Side-chain changes in a minibinder for a TPR repeat protein

The target is a TPR repeat-containing protein from Chroococcales, or possibly one domain of it.

Target sequence: MARYEEGAYAFNTENYEKAMRIMLPLAREGDVNAQLSVASMYFSGLGVQQDYRQAIKWYRPGAEQGHPVAQHSLAIALLSLDIIDEAIEYLLEADKQNVTVAQSCLGDIFTGAYNFPKEALEKFDFSFDEALEWYQKAGEGGFPYAYHRLGEISEARGGDSQENEAVALDFYHKAAKQGYVPSQMVLARAYQDGLLGLPIDLEQAQYWFRQAQENN

Starting binder sequence: SFFKEEVEKAEEEVEELKEELKEKLKEKSEEEAEKILEKFEDRAGFFMGELKKIAKKVMKLNFDEKIIELFYFNALPFTLFQLLKNIVKNA

All structures and changes in binding described here come from computation rather than measurement.

The first variant changes binder Phe71 to Asp, and the modelled interaction gets much stronger. In the binder's third helix, Phe71 rests against target Val69, His72 and Ser73. Asp71 instead hydrogen-bonds to target Ser40, Tyr59 and Ser73, while binder Phe63, Ile67 and Phe78 gain packing contacts. This cluster of hydroxyl groups probably suits a small carboxylate, which accepts hydrogen bonds, better than a bulky nonpolar ring. The variant becomes the running best.

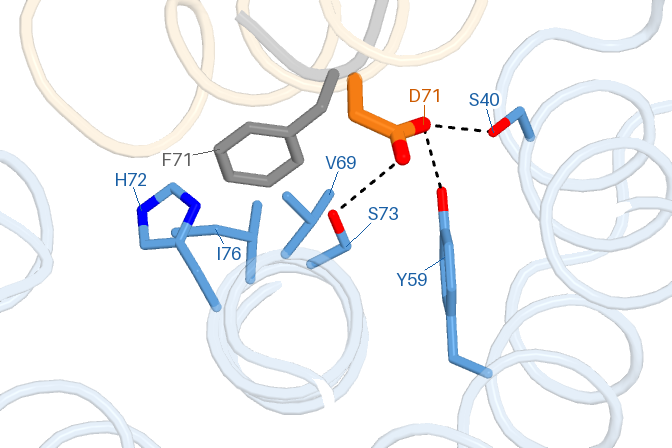
Phe71 to Asp near target Ser40, Tyr59 and Ser73, with the old side chain gray, the new one orange and the target's residues blue. Here and below, any dashes link polar atoms that lie close in one sampled model; a bond that most other predictions lack is treated as absent in the text.

Mutating Phe46 to Leu, in the binder's second helix, gives a variant far inferior by the score. Phe46 lies against target Tyr145 and Tyr180, whereas the Leu variant cannot be placed reliably on the target. Leucine is also hydrophobic, so the likely requirement is a broad, flat ring to meet the tyrosines. Phe46 stays.

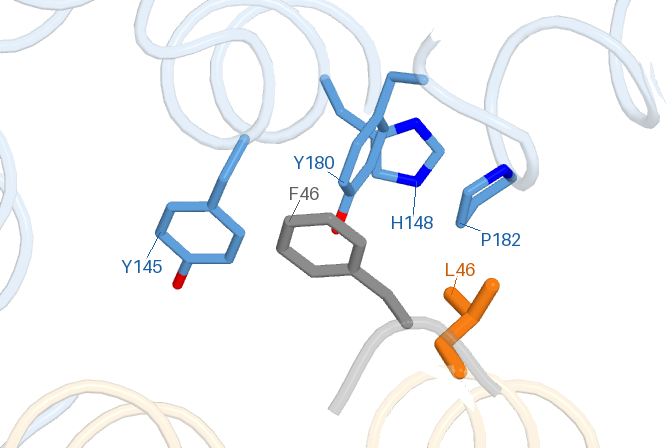
Phe46 to Leu, with target Tyr145, His148, Tyr180 and Pro182.

With Phe78 to Leu in the binder's third helix, the modelled interaction gets weaker. Both side chains touch target Phe43, Ile76 and Ser80, though binder Leu83 now loses contact with target Tyr145. Leucine may cover the same patch less fully than the aromatic ring, which is retained.

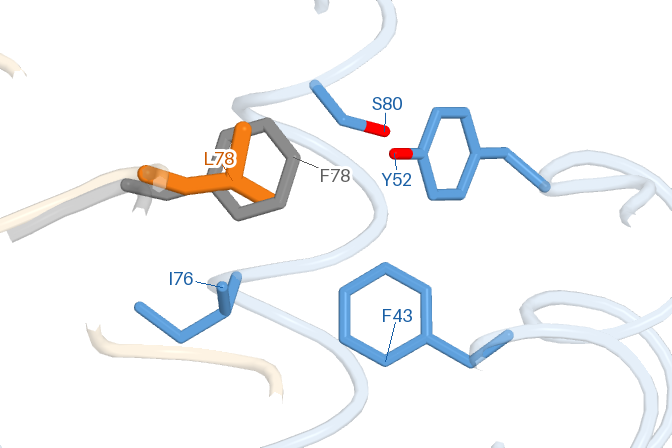
Phe78 to Leu, with target Phe43, Ile76 and Ser80.

Next door, binder Thr79 to Glu leaves the score about level. Threonine only grazes target Ile76 and Tyr114. Glutamate reaches toward target His72, Val101 and Cys105 as well, but just as loosely. Added length without close packing appears to bring little, and the mutation is not kept.

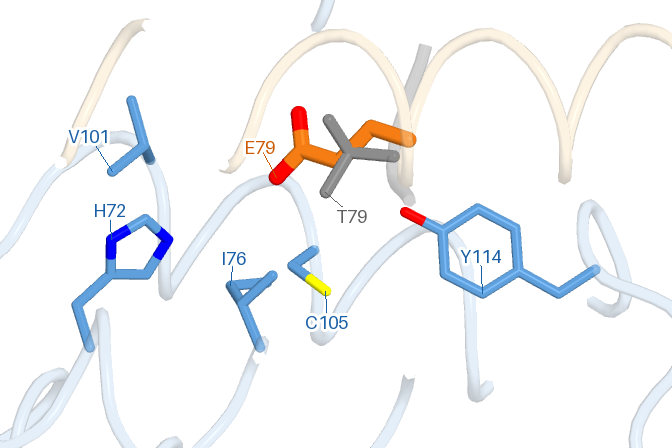
Thr79 to Glu, with target His72, Ile76, Val101, Cys105 and Tyr114.

Changing binder Asp64 to Gln makes little difference to the modelled interaction. Asp64, early in the third helix, hydrogen-bonds to target Tyr4, while the neutral amide merely brushes target Tyr4 and Asn33. That hydrogen bond therefore seems dispensable. The running best is unchanged.

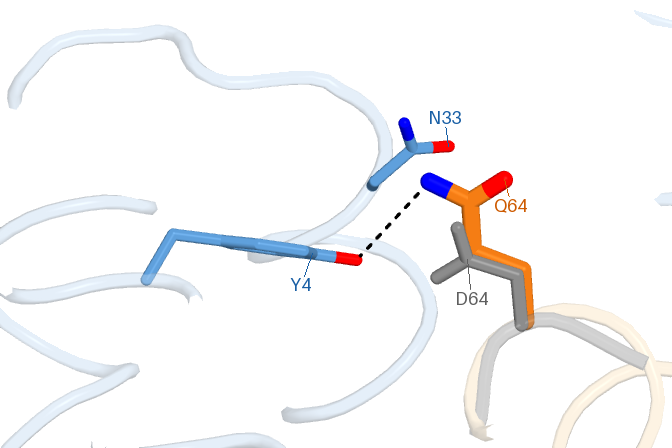
Asp64 to Gln, with target Tyr4 and Asn33.

The variant with binder Lys66 to His is also comparable by the score. Lysine lays its chain against target Phe11 and hydrogen-bonds to target Asn12, but histidine makes no consistent contact. Neighboring binder residues lose contacts while the second helix gains some around target Phe143, Pro144 and Tyr145, so the effects may cancel. Lys66 remains.

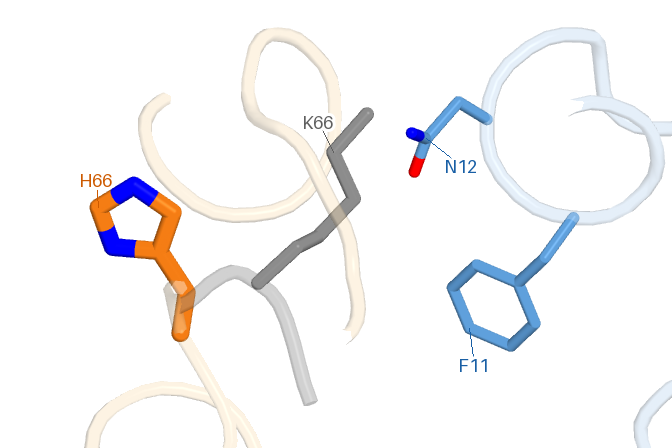
Lys66 to His, with target Phe11 and Asn12.

Binder Leu83 to Trp weakens the modelled interaction. Leu83, farther along the third helix, fits against target Asp108, Ala113, Tyr114 and Tyr145. Tryptophan hydrogen-bonds to Asp108 and Tyr145 and reaches target Arg149, but leaves Tyr114, and binder Phe78 loses target Phe43 and Ser80. The large ring may shift the helix at a cost that its new bonds do not repay. It is not carried forward.

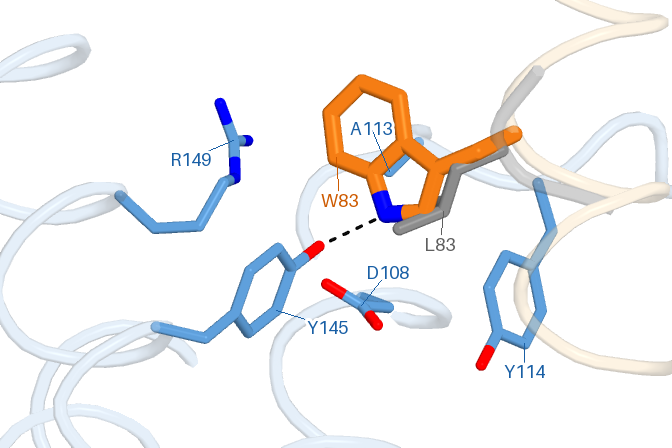
Leu83 to Trp, with target Asp108, Ala113, Tyr114, Tyr145 and Arg149.

At the same binder position, Leu83 to Val is roughly equal to the running best by the score. Of leucine's target partners, valine keeps only Tyr114, while binder Asn86 and Lys89 gain contacts with the target loop from Gly112 to Asn115. A smaller hydrophobic side chain seems tolerable, perhaps because these neighbors compensate. With no clear gain, Leu83 stays.

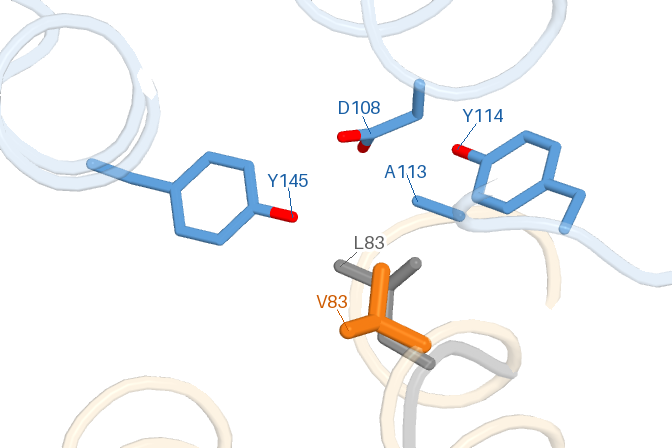
Leu83 to Val, with target Asp108, Ala113, Tyr114 and Tyr145.

When binder Ile67 is changed to Glu, the modelled interaction gets much weaker. Ile67, in the third helix, nestles against target Phe11, Ser37 and Ser40, and the mutant has no dependable predicted binding arrangement. Glutamate probably removes hydrophobic packing and buries a charge beside an aromatic ring. Nearby serines alone are apparently not enough to make a site welcome an acid. Isoleucine is retained.

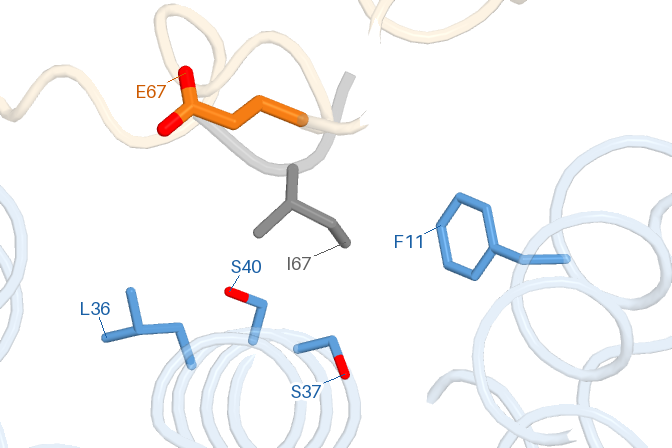
Ile67 to Glu, with the variant laid onto the earlier design's pose beside target Phe11, Leu36, Ser37 and Ser40.

Near the binder's C-terminus, Asn90 to Ser has no appreciable effect on the score. Asparagine only skims target Asn115, and the shorter serine has no lasting partner. The position seems too peripheral to matter much, and the mutation is set aside.

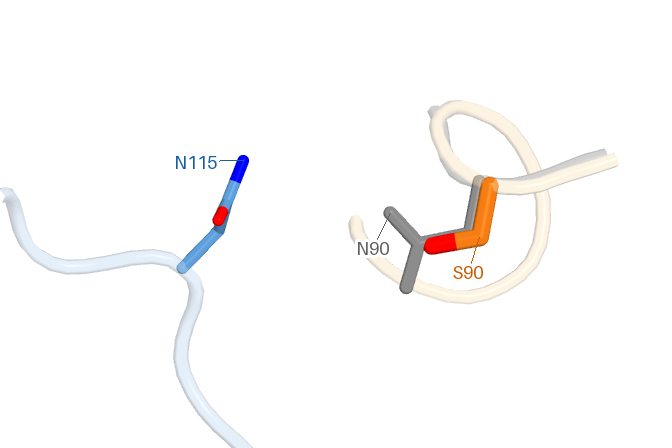
Asn90 to Ser, with target Asn115.

Binder Phe78 to Ser is greatly inferior by the score. In place of the ring's packing against target Phe43, Ile76 and Ser80, serine offers only glancing contact with target Ile76 and Tyr114. Binder Leu83 also loses Tyr114. Together with the milder loss for leucine, this suggests that position 78 depends on a large nonpolar surface. Phe78 stays.

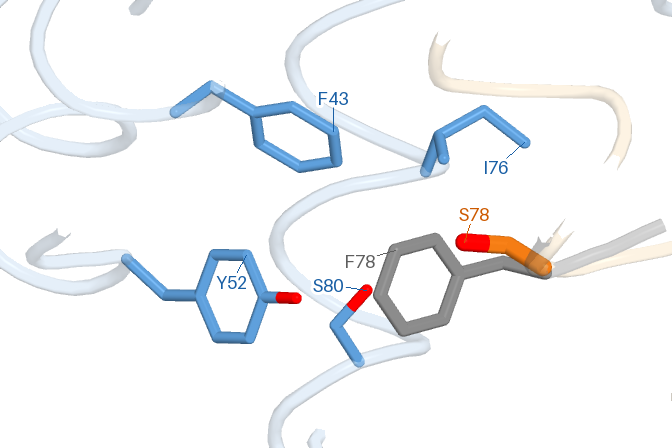
Phe78 to Ser, with target Phe43, Ile76 and Ser80.

Replacing binder Lys66 with Phe makes the modelled interaction far weaker. The ring still touches target Phe11, but the hydrogen bond to target Asn12 goes, as does the packing of binder Ile67 on target Ser40 and binder Asp71 on target Tyr59. Histidine gives up the same hydrogen bond without penalty, so that loss is an insufficient explanation. A bulky hydrophobic ring may unsettle the helix, although the contacts leave the cause uncertain. Lysine is kept.

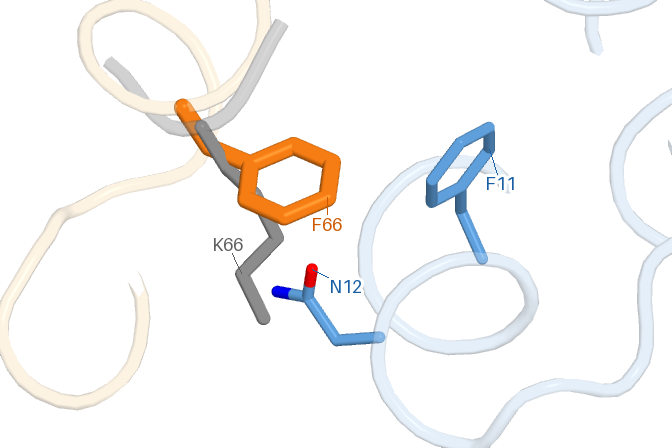
Lys66 to Phe, with target Phe11 and Asn12.

A much inferior score follows the mutation of binder Leu83 to Asn. Asparagine hydrogen-bonds to target Tyr145 but gives up leucine's packing, and binder Phe78 slips away from target Phe43, Ile76 and Ser80. Since valine is tolerated and tryptophan is unfavorable, the site appears to prefer a nonpolar side chain of modest size. The running best keeps Leu83.

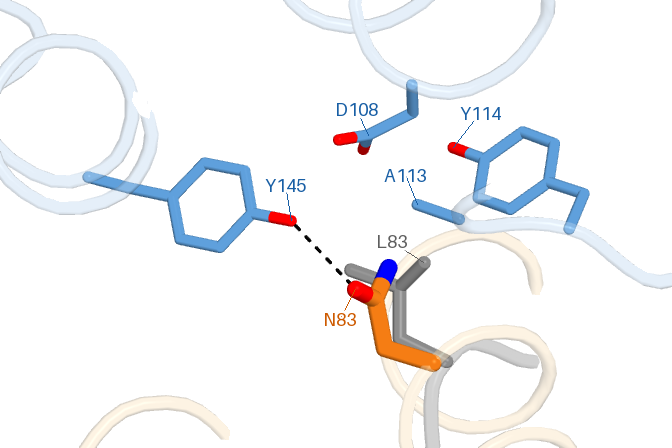
Leu83 to Asn, with target Asp108, Ala113, Tyr114 and Tyr145.

With binder Thr79 to Tyr, the modelled interaction gets stronger. Where threonine hardly meets the target, tyrosine packs against target His72, Ile76 and Cys105 and hydrogen-bonds to His72. Binder Arg43 and Phe47 gain contact with target Tyr145, although Asp71 loses its bond to target Ser73 and Phe78 loses some packing. The ring probably fills space that threonine and glutamate leave open, with its hydroxyl providing a polar anchor. This variant, carrying Asp71 and Tyr79, becomes the running best.

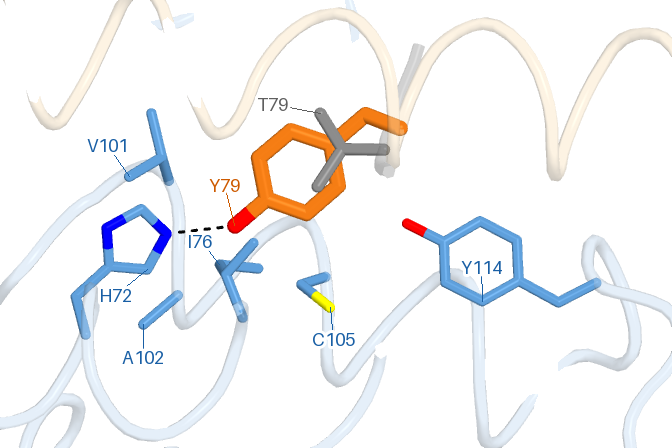
Thr79 to Tyr, with target His72, Ile76, Val101, Cys105 and Tyr114.

Binder Asn86 to Met neither raises nor lowers the score appreciably. Asn86, late in the third helix, hydrogen-bonds to the backbone of target Gly112 and Ala113 and touches Ala113 and Tyr114. Methionine lacks those bonds but lies along target Ala113, Tyr114 and Asn115. Packing seems to substitute for hydrogen bonding on this loop, with no net benefit, so Asn86 remains.

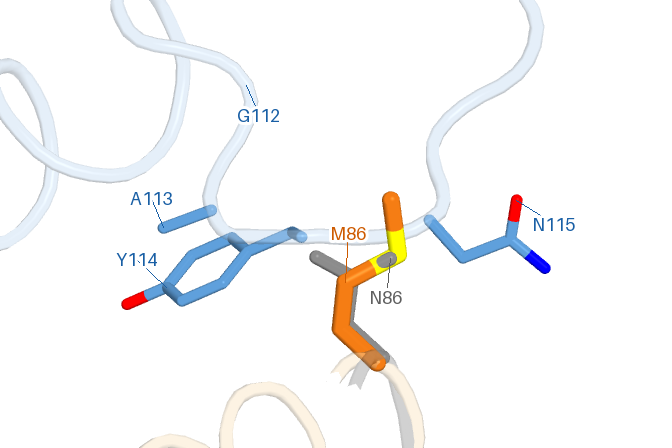
Asn86 to Met, with target Gly112, Ala113, Tyr114 and Asn115.

Enlarging binder Tyr79 to Trp yields a variant inferior by the score. Tryptophan still meets target His72 and Ile76, but exchanges target Cys105 for Val101 and makes no hydrogen bond to His72. Binder Asp71 regains its bond to target Ser73, evidently without making up the difference. Tyrosine's shape and hydroxyl seem to matter more than sheer aromatic bulk, and Tyr79 is retained.

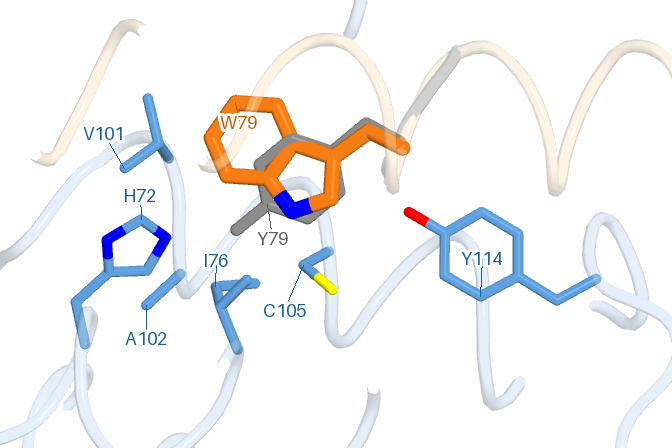
Tyr79 to Trp, with target His72, Ile76, Val101 and Cys105.

At the start of the binder's first helix, Phe2 to Pro leaves the modelled interaction about as strong. Phenylalanine touches target Ser44 and Leu46, and proline touches target Tyr16 and Leu46. Binder Asp71 also trades its hydrogen bonds with target Ser40 and Tyr59 for one with His72. Proline is often tolerated in a helix's first turn, and the aromatic ring appears unnecessary here. The running best stands.

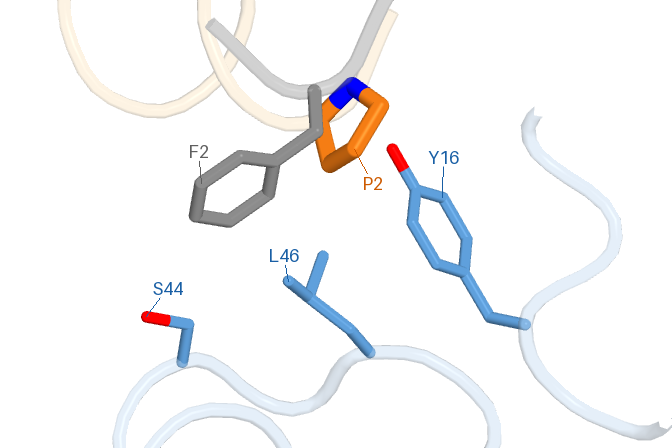
Phe2 to Pro, with target Tyr16, Ser44 and Leu46.

Binder Gln82 to Glu is likewise neutral by the score. Both side chains lean on target Tyr114 from the third helix, while nearby hydrogen bonds to the target loop rearrange. The shared shape seems to matter more than the charge, and Gln82 stays.

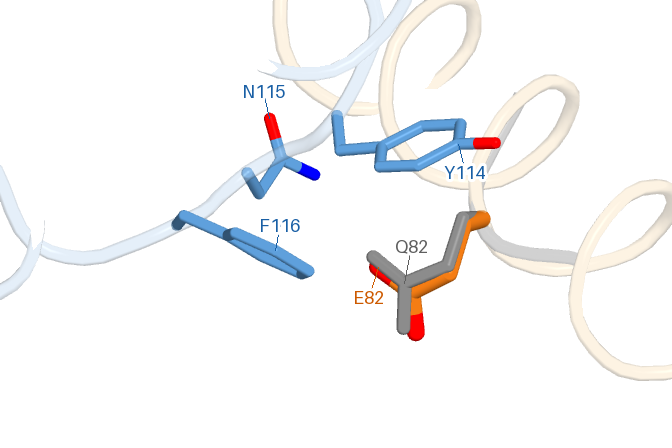
Gln82 to Glu, with target Tyr114, Asn115 and Phe116.

The best design overall combines Phe71 to Asp with Thr79 to Tyr. It is far superior to the starting binder by the score, and its interface is predicted with confidence.

Final binder sequence: SFFKEEVEKAEEEVEELKEELKEKLKEKSEEEAEKILEKFEDRAGFFMGELKKIAKKVMKLNFDEKIIELDYFNALPFYLFQLLKNIVKNA

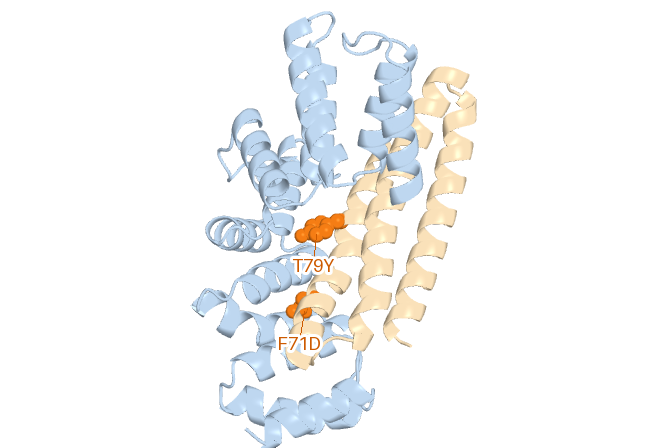
The whole final complex, with the target pale blue, the binder pale orange, and the changed side chains Asp71 and Tyr79 as orange spheres.

Against this target, the predictions favor an interface carried mainly by the binder's third helix, with support from the second. They favor aspartate at binder position 71, among the hydroxyls of target Ser40, Tyr59 and Ser73, and tyrosine at 79, against target His72, Ile76 and Cys105. Around these belong nonpolar side chains: phenylalanine at 46 against target Tyr145 and Tyr180, isoleucine at 67 beside target Phe11, phenylalanine at 78 over target Ile76, and leucine or valine at 83 by target Tyr114.

The predictions argue against smaller side chains at binder positions 46 and 78, an acid at 67, phenylalanine at 66, asparagine at 83, and tryptophan at 79 or 83. Binder positions 2, 64, 82, 86 and 90 tolerate the substitutions tried, with no clear predicted gain.